# Nanobody variants against a bacterial SDR family oxidoreductase

Target, an SDR family oxidoreductase from Bacteria (the sequence may be one domain of it): MDLQLSDQVVLITGGSSGIGLAAARMFAAEGAHVAIAARDGARLDAAGQSITAAGGGRSRVVALAGDLSEPEVPGRVVAEVTSALGPIDIVVNNVGLAYQARLEDLTDDKWDALWQLNVMSYIRTCRAAIPSMRARGKGTIINVSSTAGKRPSVGMPNYSVTKAAILSYSRLLADTYASDGIRSVAICPGPTTSEAWLAEGGLAQQVALSKGITREQALEATGKGRPLGRMATPDEIASMIVFAASPRAAYVTGAALSVDGGSVPVII

Starting nanobody: DVQLQESGGGLVQAGGSLRLSCAASGSISSFKAMGWWRQAPGKEREFVARINNAGDILLADSVKGRFTISIDSAENTLALQMNRLKPEDTAVYYCFATSNFDYWGQGTQVTVSS

In silico complex, binder last:
């Protein structure tokens, strides 16, 4: 199946690692021109080289440093991508942070900080990108949420609320801009073997500390708790992001697609 | 290969009217949207008006109430009716069409004298 992504311009936030990087590589392999935005310049450089290699000379790649929780950064990133690659066809909102916490321990500052990163970054990026999409009469927005957006994770209470907000926002975009030829689709991953889980200080280690078990036991239990009996790979999530963004999914808008190994046991 | 050909540009006095046309080499029903952009000397190309294949219209704020965009199915053309023209409307006007790819015409000059 030809995904018809050649020469499309794609912006991926949080594209230097994990799901975002996997999606960036797949877009490049399909001949799209790819911009990634993230905080860490050294990781961005390595990611940019990896994405360029995946494109095999067919793809232009731009890596832009910035903290997308800052109010001015998403607009600057969209402007820089437009200058370097042309008008943006596809936005993949993927930047975010997850950590374990008890609901009663969350301070207002922790709620506010996560809201800026997980929610306002998506809103500000879309606000900057949508006018060009409307004028051109086409565009696609992919919003990476979580299974926690559909069914809150008690161990990640503020994260769960931010991901539920993203589901509502994604639907709102679809209803608001369908007449402009803009699609908006949420992707709801389950637990994924990415840096968010696997890194030092990551979710696996945090879960292990809270339960008094080893990191390896936390990873095994997380996988076994899925109907498919394992965690997803970043590539498995990225495949659905890339497909949903493609012209092959042209009739998909306003949906919240579970890519979760059956974790959320509801039809919707 | 898609060809877009504009016509109807020219010189007009402020307050006057012009009608631009854009002919397409293939059926205009095959596009997701068509529209008009303009570029004044020393400025970036800017959006003017767009109509999609469902008939939904978007106009730039600067032209609302003055410009009308339409499709003539019988002539296979896109039109822009420009009324109450101002010197600020002076620009090269480009026809635009989109599907999986974007297509541009060569442009037609509109000059509004004060």
């Amino acid at each position: 199946m030809d995904l018809q992504l050649s020469d499309q311009v794609v912006l991926i936030t949080g594209g230097s690692s994990g799901i975002g990087l996997a999606a960036a590589r797949m877009f490049a392999a399909e001949g799209a021109h790819v911009a990634i935005a993230a905080r860490d310049g050294a990781r961005l450089d390595a990611a940019g080289q990896s994405i360029t290699a995946a494109g095999g000379g067919r793809s232009r790649v731009v890596a832009l440093a910035g903290d997308l929780s800052e109010p001015e950064v998403p607009g600057r990133v969209v402007a820089e991508v437009t200058s370097a690659l042309g008008p943006i066809d596809i936005v993949v909102n993927n930047v975010g942070l997850a950590y374990q916490a008890r609901l009663e321990d969350l301070t207002d500052d922790k709620w506010d900080a996560l809201w800026q990163l997980n929610v306002m970054s998506y809103i500000r990026t879309c606000r900057a990108a949508i006018p060009s999409m409307r004028a051109r009469g086409k565009g696609t927005i992919i919003n990476v949420s979580s299974t926690a957006g559909k069914r809150p994770s008690v161990g990640m209470p503020n994260y769960s609320v931010t991901k539920a907000a993203i589901l509502s926002y994604s639907r709102l975009l679809a209803d608001t801009y369908a007449s402009d030829g803009i699609r908006s689709v949420a992707i709801c991953p389950g637990p994924t073997t990415s840096e968010a889980w696997l890194a030092e200080g990551g979710l696996a280690q945090q879960v292990a500390l809270s339960k008094g078990i080893t990191r390896e036991q936390a990873l095994e239990a997380t996988g076994k708790g899925r109907p498919l009996g394992r965690m997803a790979t970043p590539d498995e999530i990225a495949s659905m992001i890339v497909f949903a963004a493609s012209p092959r999914a042209a009739y998909v808008t306003g949906a919240a697609l579970s890519v979760d190994g059956g974790s959320v046991p509801v039809i919707i | 290969d898609v060809q877009l050909q504009e016509s109807g540009g020219g010189l007009v006095q402020a307050g006057g009217s012009l009608r631009l046309s854009c002919a397409a080499s293939g059926s205009i029903s095959s596009f997701k949207a068509m529209g008009w952009w303009r570029q004044a000397p020393g400025k970036e190309r800017e959006f003017v008006a767009r109509i999609n294949n469902a008939g939904d219209i978007l106009l730039a704020d600067s032209v609302k109430g003055r410009f009308t965009i339409s499709i003539d199915s019988a002539e296979n053309t896109l039109a822009l009716q420009m009324n109450r023209l101002k010197p600020e409307d002076t620009a090269v006007y480009y026809c635009f069409a989109t599907s999986n790819f974007d297509y541009w015409g060569q442009g037609t000059q509109v000059t509004v004298s004060s």

The structures here were modelled, and whether each change raised, lowered or preserved binding was also judged by computation, not measured at the bench.

## 1. N52T

Scoring N52T suggested better binding to the target. Position 52 (counting straight along the chain) lies in the binder's CDR2, near S179 on a target helix. In the starting design, the N52 side chain hydrogen-bonded to the backbone of S179. The shorter T52 lost that bond and kept only a marginal contact with the same residue. The contacts therefore don't explain the gain: on paper the swap gave something up. T52 was carried forward into the parent.

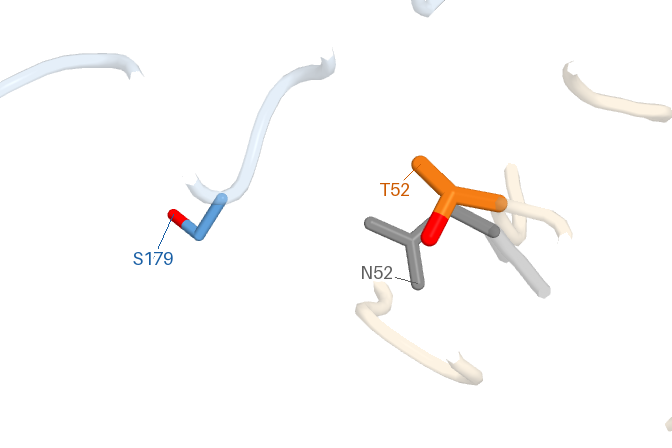
Close-up of N52T near the target's S179, with the old side chain in gray, the new one in orange and the target's residues in blue. Here and below, any dashes link polar atoms that lie close in one sampled model; the text follows the consensus of the predictions, so the two can differ.

## 2. R50S

The R50S variant bound the target far worse, probably. R50 is also in CDR2, and in the parent it did several jobs at once. Its side chain formed a salt bridge with the target's D180, hydrogen-bonded to the backbone of R134 and packed against G137. The modelling gave no placement of S50 that could be trusted, so its new contacts can't be read. A likely reason for the drop is that serine is short and uncharged, so it can't replace the salt bridge to D180. The parent kept R50.

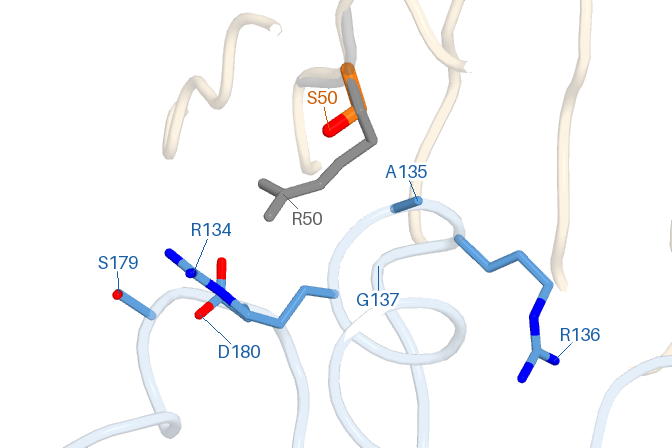
Close-up of R50S laid onto the earlier design's pose, with the target's R134, A135, R136, G137, S179 and D180.

## 3. F96G

Swapped into the parent, the F96G change was predicted to impair binding to the target. F96 sits in CDR3, where its aromatic ring packed against the target's R136. G96 made no steady contact with the target. The effect also reached a neighbor, as the binder's T98 lost its hydrogen bond to the target's K138. Glycine has no side chain to cover R136, which probably accounts for part of the loss. F96 stayed in the parent.

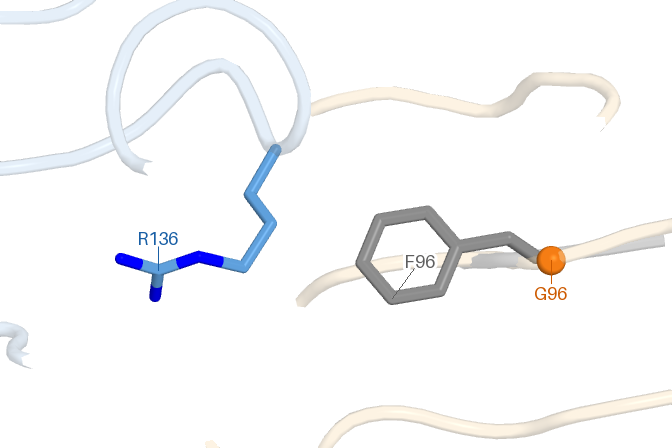
Close-up of F96G beside the target's R136.

## 4. T52N/L58I

Curator note: with T52N/L58I in place, the binder plausibly bound the target much worse. Both positions are in CDR2. T52N undid the first swap, while L58I altered a leucine that packed on the target's R134. Neither N52 nor I58 could be placed reliably in the modelled complex.

This pair can be partly untangled. T52N alone would simply restore the starting design, which had ranked behind the parent, but not by a large margin. The deeper drop therefore suggests that L58I did harm of its own, at least alongside N52. Isoleucine is as greasy as leucine but branched differently, so shape may matter here as well as hydrophobicity. The parent kept T52 and L58.

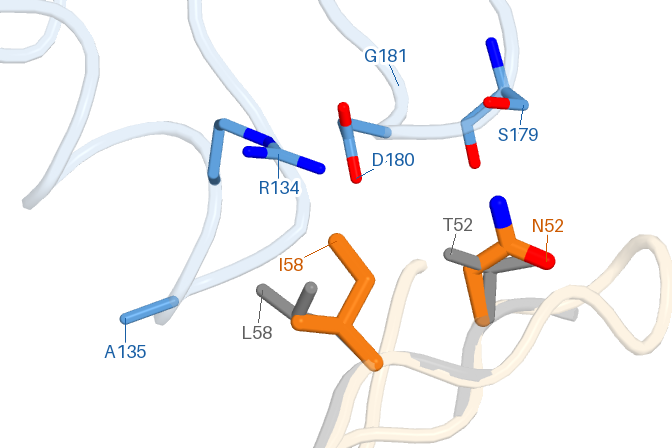
Close-up of T52N and L58I laid onto the earlier design's pose, with the target's R134, A135, S179, D180 and G181.

## 5. T98Y

Against the parent, the T98Y variant lost heavily on predicted affinity. T98, in CDR3, both hydrogen-bonded to the target's K138 and packed against it. For Y98, the model offered no dependable position at the interface. Tyrosine also carries a hydroxyl, so the ability to hydrogen-bond was not what went missing. Its much larger side chain is the likelier problem. T98 was retained.

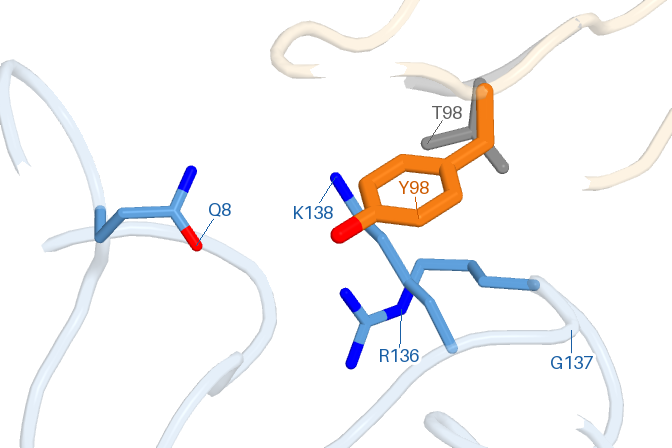
Close-up of T98Y laid onto the earlier design's pose, with the target's Q8, R136, G137 and K138.

## 6. L58W

Entry note: the L58W variant of this binder was predicted to bind the target less tightly than the parent. At this CDR2 position, L58 packed on the target's R134. W58 covered more, reaching both R134 and A135, yet the variant still fell behind. Meanwhile, the binder's R50 lost its packing against the target's G137. One inference is that the bulky indole gained surface at the expense of its surroundings. The parent went on with L58.

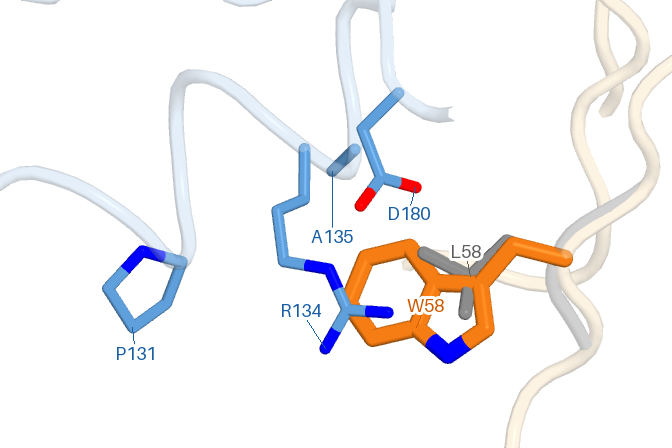
Close-up of L58W, with the target's P131, R134, A135 and D180.

## 7. T52Q/D102L

Scoring T52Q/D102L suggested much poorer binding to the target. The first swap was in CDR2, where T52 only grazed the target's S179. The second was in CDR3, where D102 formed a salt bridge with the target's K138. Neither Q52 nor L102 came out with a pose worth interpreting. Leucine has no charge to pair with a lysine, so losing the salt bridge is a plausible contributor. Because the two swaps were made together, though, their shares of the loss can't be separated. Neither was kept.

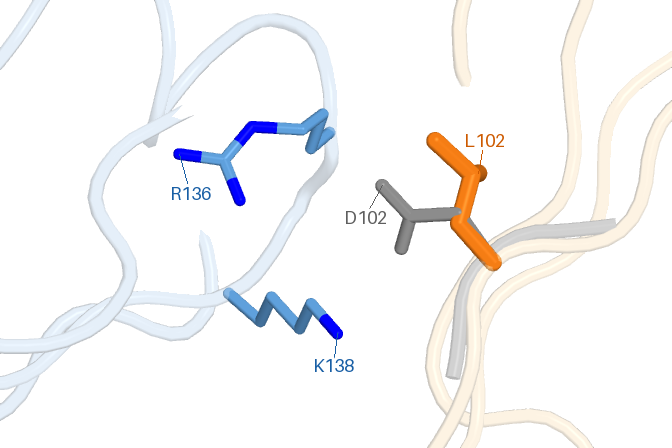
Close-up of the D102L swap laid onto the earlier design's pose, with the target's R136 and K138.

## 8. T98I

The T98I variant bound the target far worse, probably. This swap returned to the CDR3 threonine that hydrogen-bonded to and packed on the target's K138. I98 had no trustworthy placement in the model. Isoleucine is closer in size to threonine than tyrosine is, but its side chain can't hydrogen-bond, which may be why it failed beside a charged lysine. Together with T98Y, this suggests that the position is restricted in both size and polarity. T98 remained in the parent.

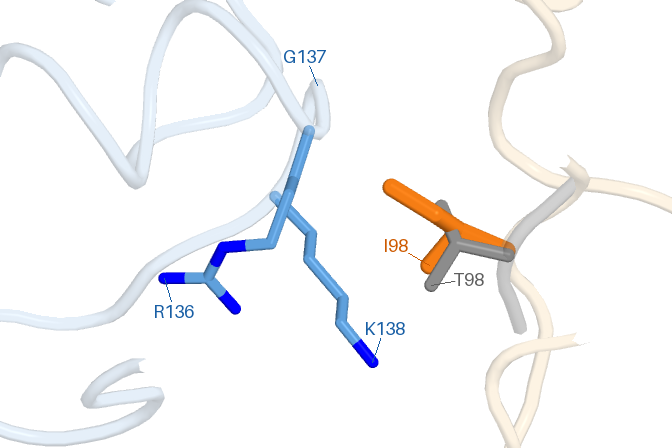
Close-up of T98I laid onto the earlier design's pose, with the target's R136, G137 and K138.

## 9. T98V/N100K

Swapped into the parent, the T98V/N100K change was predicted to impair binding to the target severely. Both residues are in CDR3. T98 held K138 through a hydrogen bond and packing, while N100 used its own backbone to hydrogen-bond with the target's Q8 and K138. The model was too uncertain to assign contacts to V98 or K100. Valine, like isoleucine, lacks a hydroxyl, so T98V may have contributed. N100K was not tested alone, and its effect stays open. The parent was unchanged.

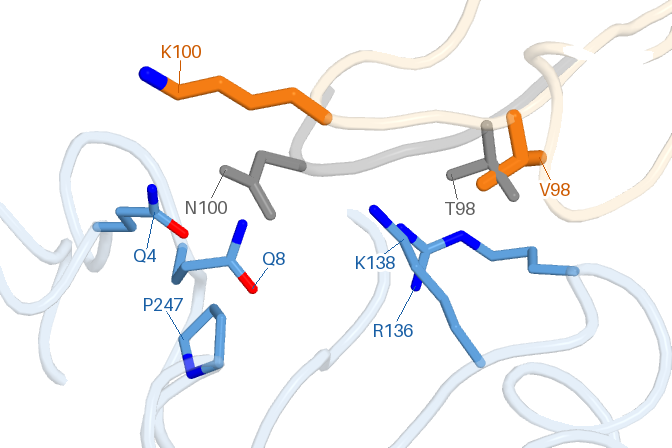
Close-up of T98V and N100K, with the target's Q4, Q8, R136, K138 and P247.

## 10. N100R

Curator note: with N100R in place, the binder plausibly bound the target better. In the parent, N100 touched the target through backbone hydrogen bonds to Q8 and K138. R100 kept the backbone bond to Q8 and lost the one to K138, but its side chain packed on Q4, a target loop residue that N100 had not contacted. The likely benefit is reach, since arginine is long enough to add side-chain contact where the binder had relied on its backbone. R100 joined T52 in the parent.

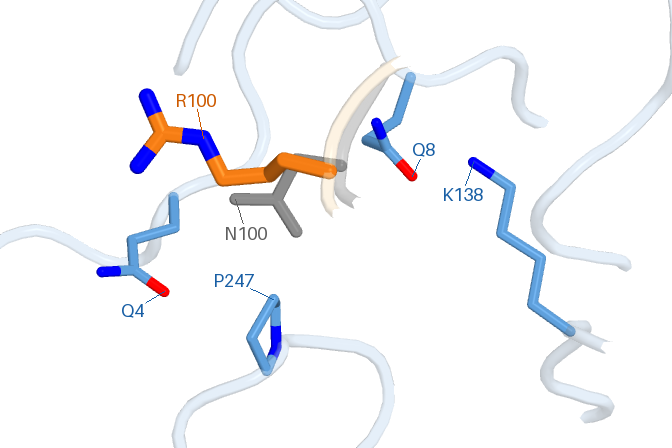
Close-up of N100R, with the target's Q4, Q8, K138 and P247.

## 11. R50K

Against the parent, the R50K variant lost heavily on predicted affinity. R50 still bridged to the target's D180 and hydrogen-bonded to the backbone of R134, and it now packed on both A135 and G137. K50 could not be positioned with confidence. Lysine keeps the positive charge, so charge alone does not seem to be enough in this part of CDR2. Arginine's larger, flat head group can form more hydrogen bonds, which may be what lets it serve D180 and R134 together. R50 stayed.

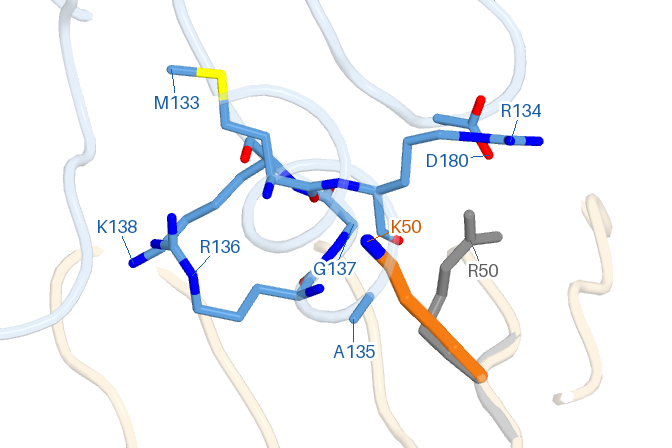
Close-up of R50K laid onto the earlier design's pose, with the target's M133, R134, A135, R136, G137, K138 and D180.

## 12. D56S/T98S

Entry note: the D56S/T98S variant of this binder was predicted to bind the target more tightly than the parent. In CDR2, D56 had only packed on the target's S179. S56 kept that packing and added a side-chain hydrogen bond to the S179 backbone. In CDR3, T98 had hydrogen-bonded to K138. S98 still packed on K138, but its hydrogen bond went to the backbone of R136 instead.

Elsewhere, the binder's R100 regained a backbone hydrogen bond to K138, while R50 lost its packing on G137. Serine is small and can hydrogen-bond, which suits both sites, but the gain can't be assigned to either swap. Both were carried forward.

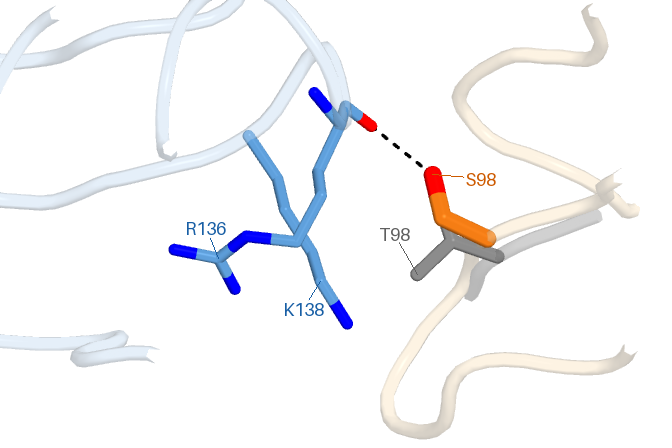
Close-up of the T98S swap, with the target's R136 and K138.

## 13. R50A

Scoring R50A suggested much poorer binding to the target. R50 had kept its salt bridge with D180 and its hydrogen bond to the R134 backbone. A50 did little more than graze A135. Other contacts shifted too. The binder's K32 and A33 newly packed on the target's K138 and R136, while W37 lost A135 and S56 no longer packed on S179. S98 exchanged its packing on K138 for a hydrogen bond to it. Alanine is small and uncharged, so the new contacts probably didn't make up for the missing anchor. The parent held on to R50.

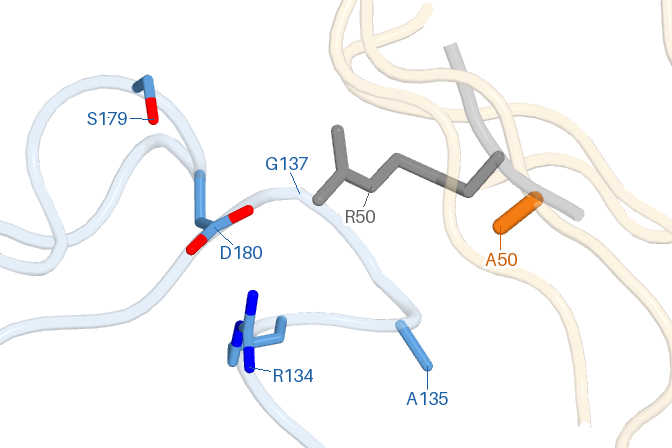
Close-up of R50A, with the target's R134, A135, G137, S179 and D180.

## 14. R100Y

The R100Y variant bound the target far worse, probably. By this stage, R100 in CDR3 packed on the target's Q4, hydrogen-bonded through its side chain to the backbone of S6, and made backbone hydrogen bonds to Q8 and K138. Y100 preserved all of these and also packed on Q8, while the binder's D102 newly packed on R136. The contacts give no explanation for so large a drop. R100 was kept.

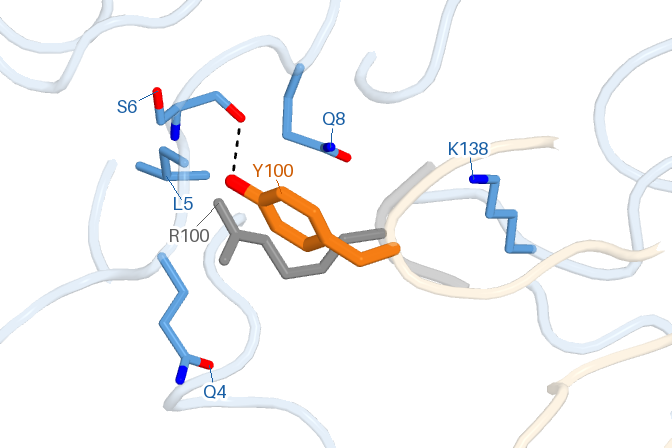
Close-up of R100Y, with the target's Q4, L5, S6, Q8 and K138.

## 15. R50S/S99D

Swapped into the parent, the R50S/S99D change was predicted to impair binding to the target severely. R50 was again the CDR2 anchor to D180 and the R134 backbone. S99, in CDR3, met K138 through a backbone hydrogen bond. Neither S50 nor D99 had a settled position in the model. R50S had already failed alone in an earlier parent, so it probably accounts for much of the loss. What S99D did remains unknown. Both swaps were dropped.

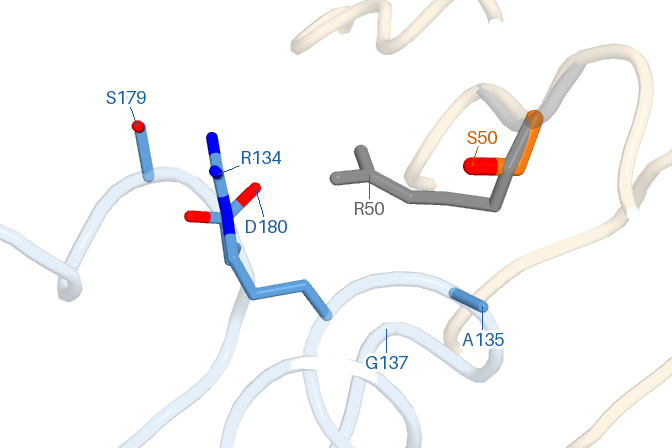
Close-up of the R50S swap laid onto the earlier design's pose, with the target's R134, A135, G137, S179 and D180.

## 16. S56N

Curator note: with S56N in place, the binder plausibly bound the target about the same. S56 in CDR2 packed on the target's S179 and hydrogen-bonded through its side chain to that residue's backbone. N56 did both as well. Serine and asparagine are both small and polar, so either seems able to fill this role. With no predicted gain, the parent kept S56.

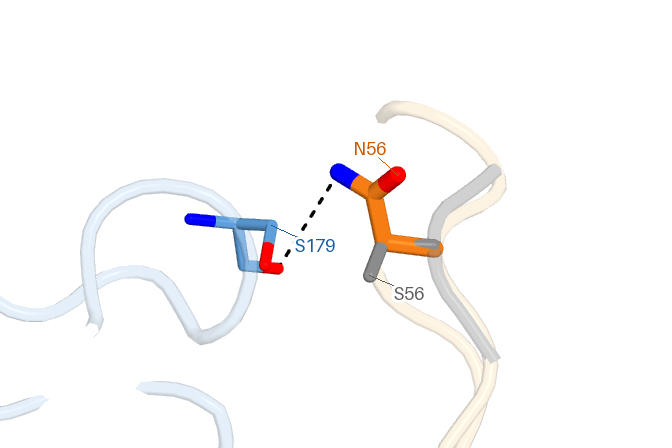
Close-up of S56N beside the target's S179.

## Overall best

The best design overall was the D56S/T98S variant, which also carried N52T and N100R. It was predicted to bind far better than the starting nanobody, and its modelled interface is moderately confident.

Best nanobody: DVQLQESGGGLVQAGGSLRLSCAASGSISSFKAMGWWRQAPGKEREFVARITNAGSILLADSVKGRFTISIDSAENTLALQMNRLKPEDTAVYYCFASSRFDYWGQGTQVTVSS

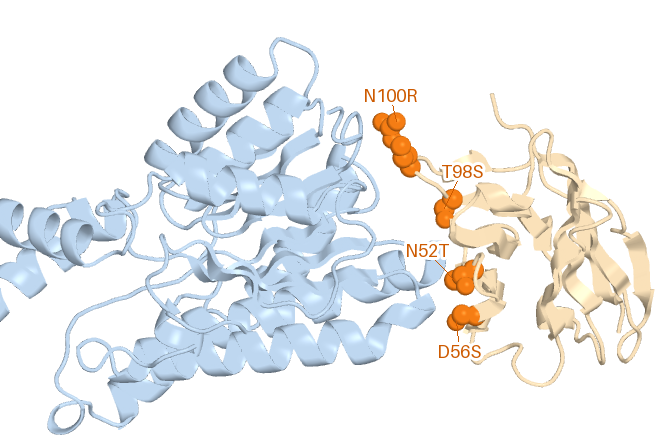
The whole final complex, with the target in pale blue, the binder in pale orange and the side chains that differ from the start as orange spheres.

## What this target wants from a binder

The predictions favor an arginine at position 50 above all. It pairs with the target's D180 and the R134 backbone, and serine, alanine and lysine all fell far behind. Around it, they favor leucine at 58 against R134: tryptophan lost ground, and isoleucine did badly in a pair. Threonine at 52 outscored asparagine for reasons the contacts don't show. At 56, a small polar residue, serine or asparagine, suits the S179 backbone.

In CDR3, the predictions favor an aromatic ring at 96 over R136 and a small hydroxyl side chain at 98 beside K138. Tyrosine and isoleucine are best avoided at 98, and valine is doubtful. Arginine at 100 reaches Q4 and S6, and tyrosine did not substitute for it. An acid at 102 makes sense opposite K138, though its removal was tested only in a pair. W37 and F47, which pack on A135, were never varied, so keeping them is the cautious choice.

More contact was not always better: L58W and R100Y both added some and still ranked lower.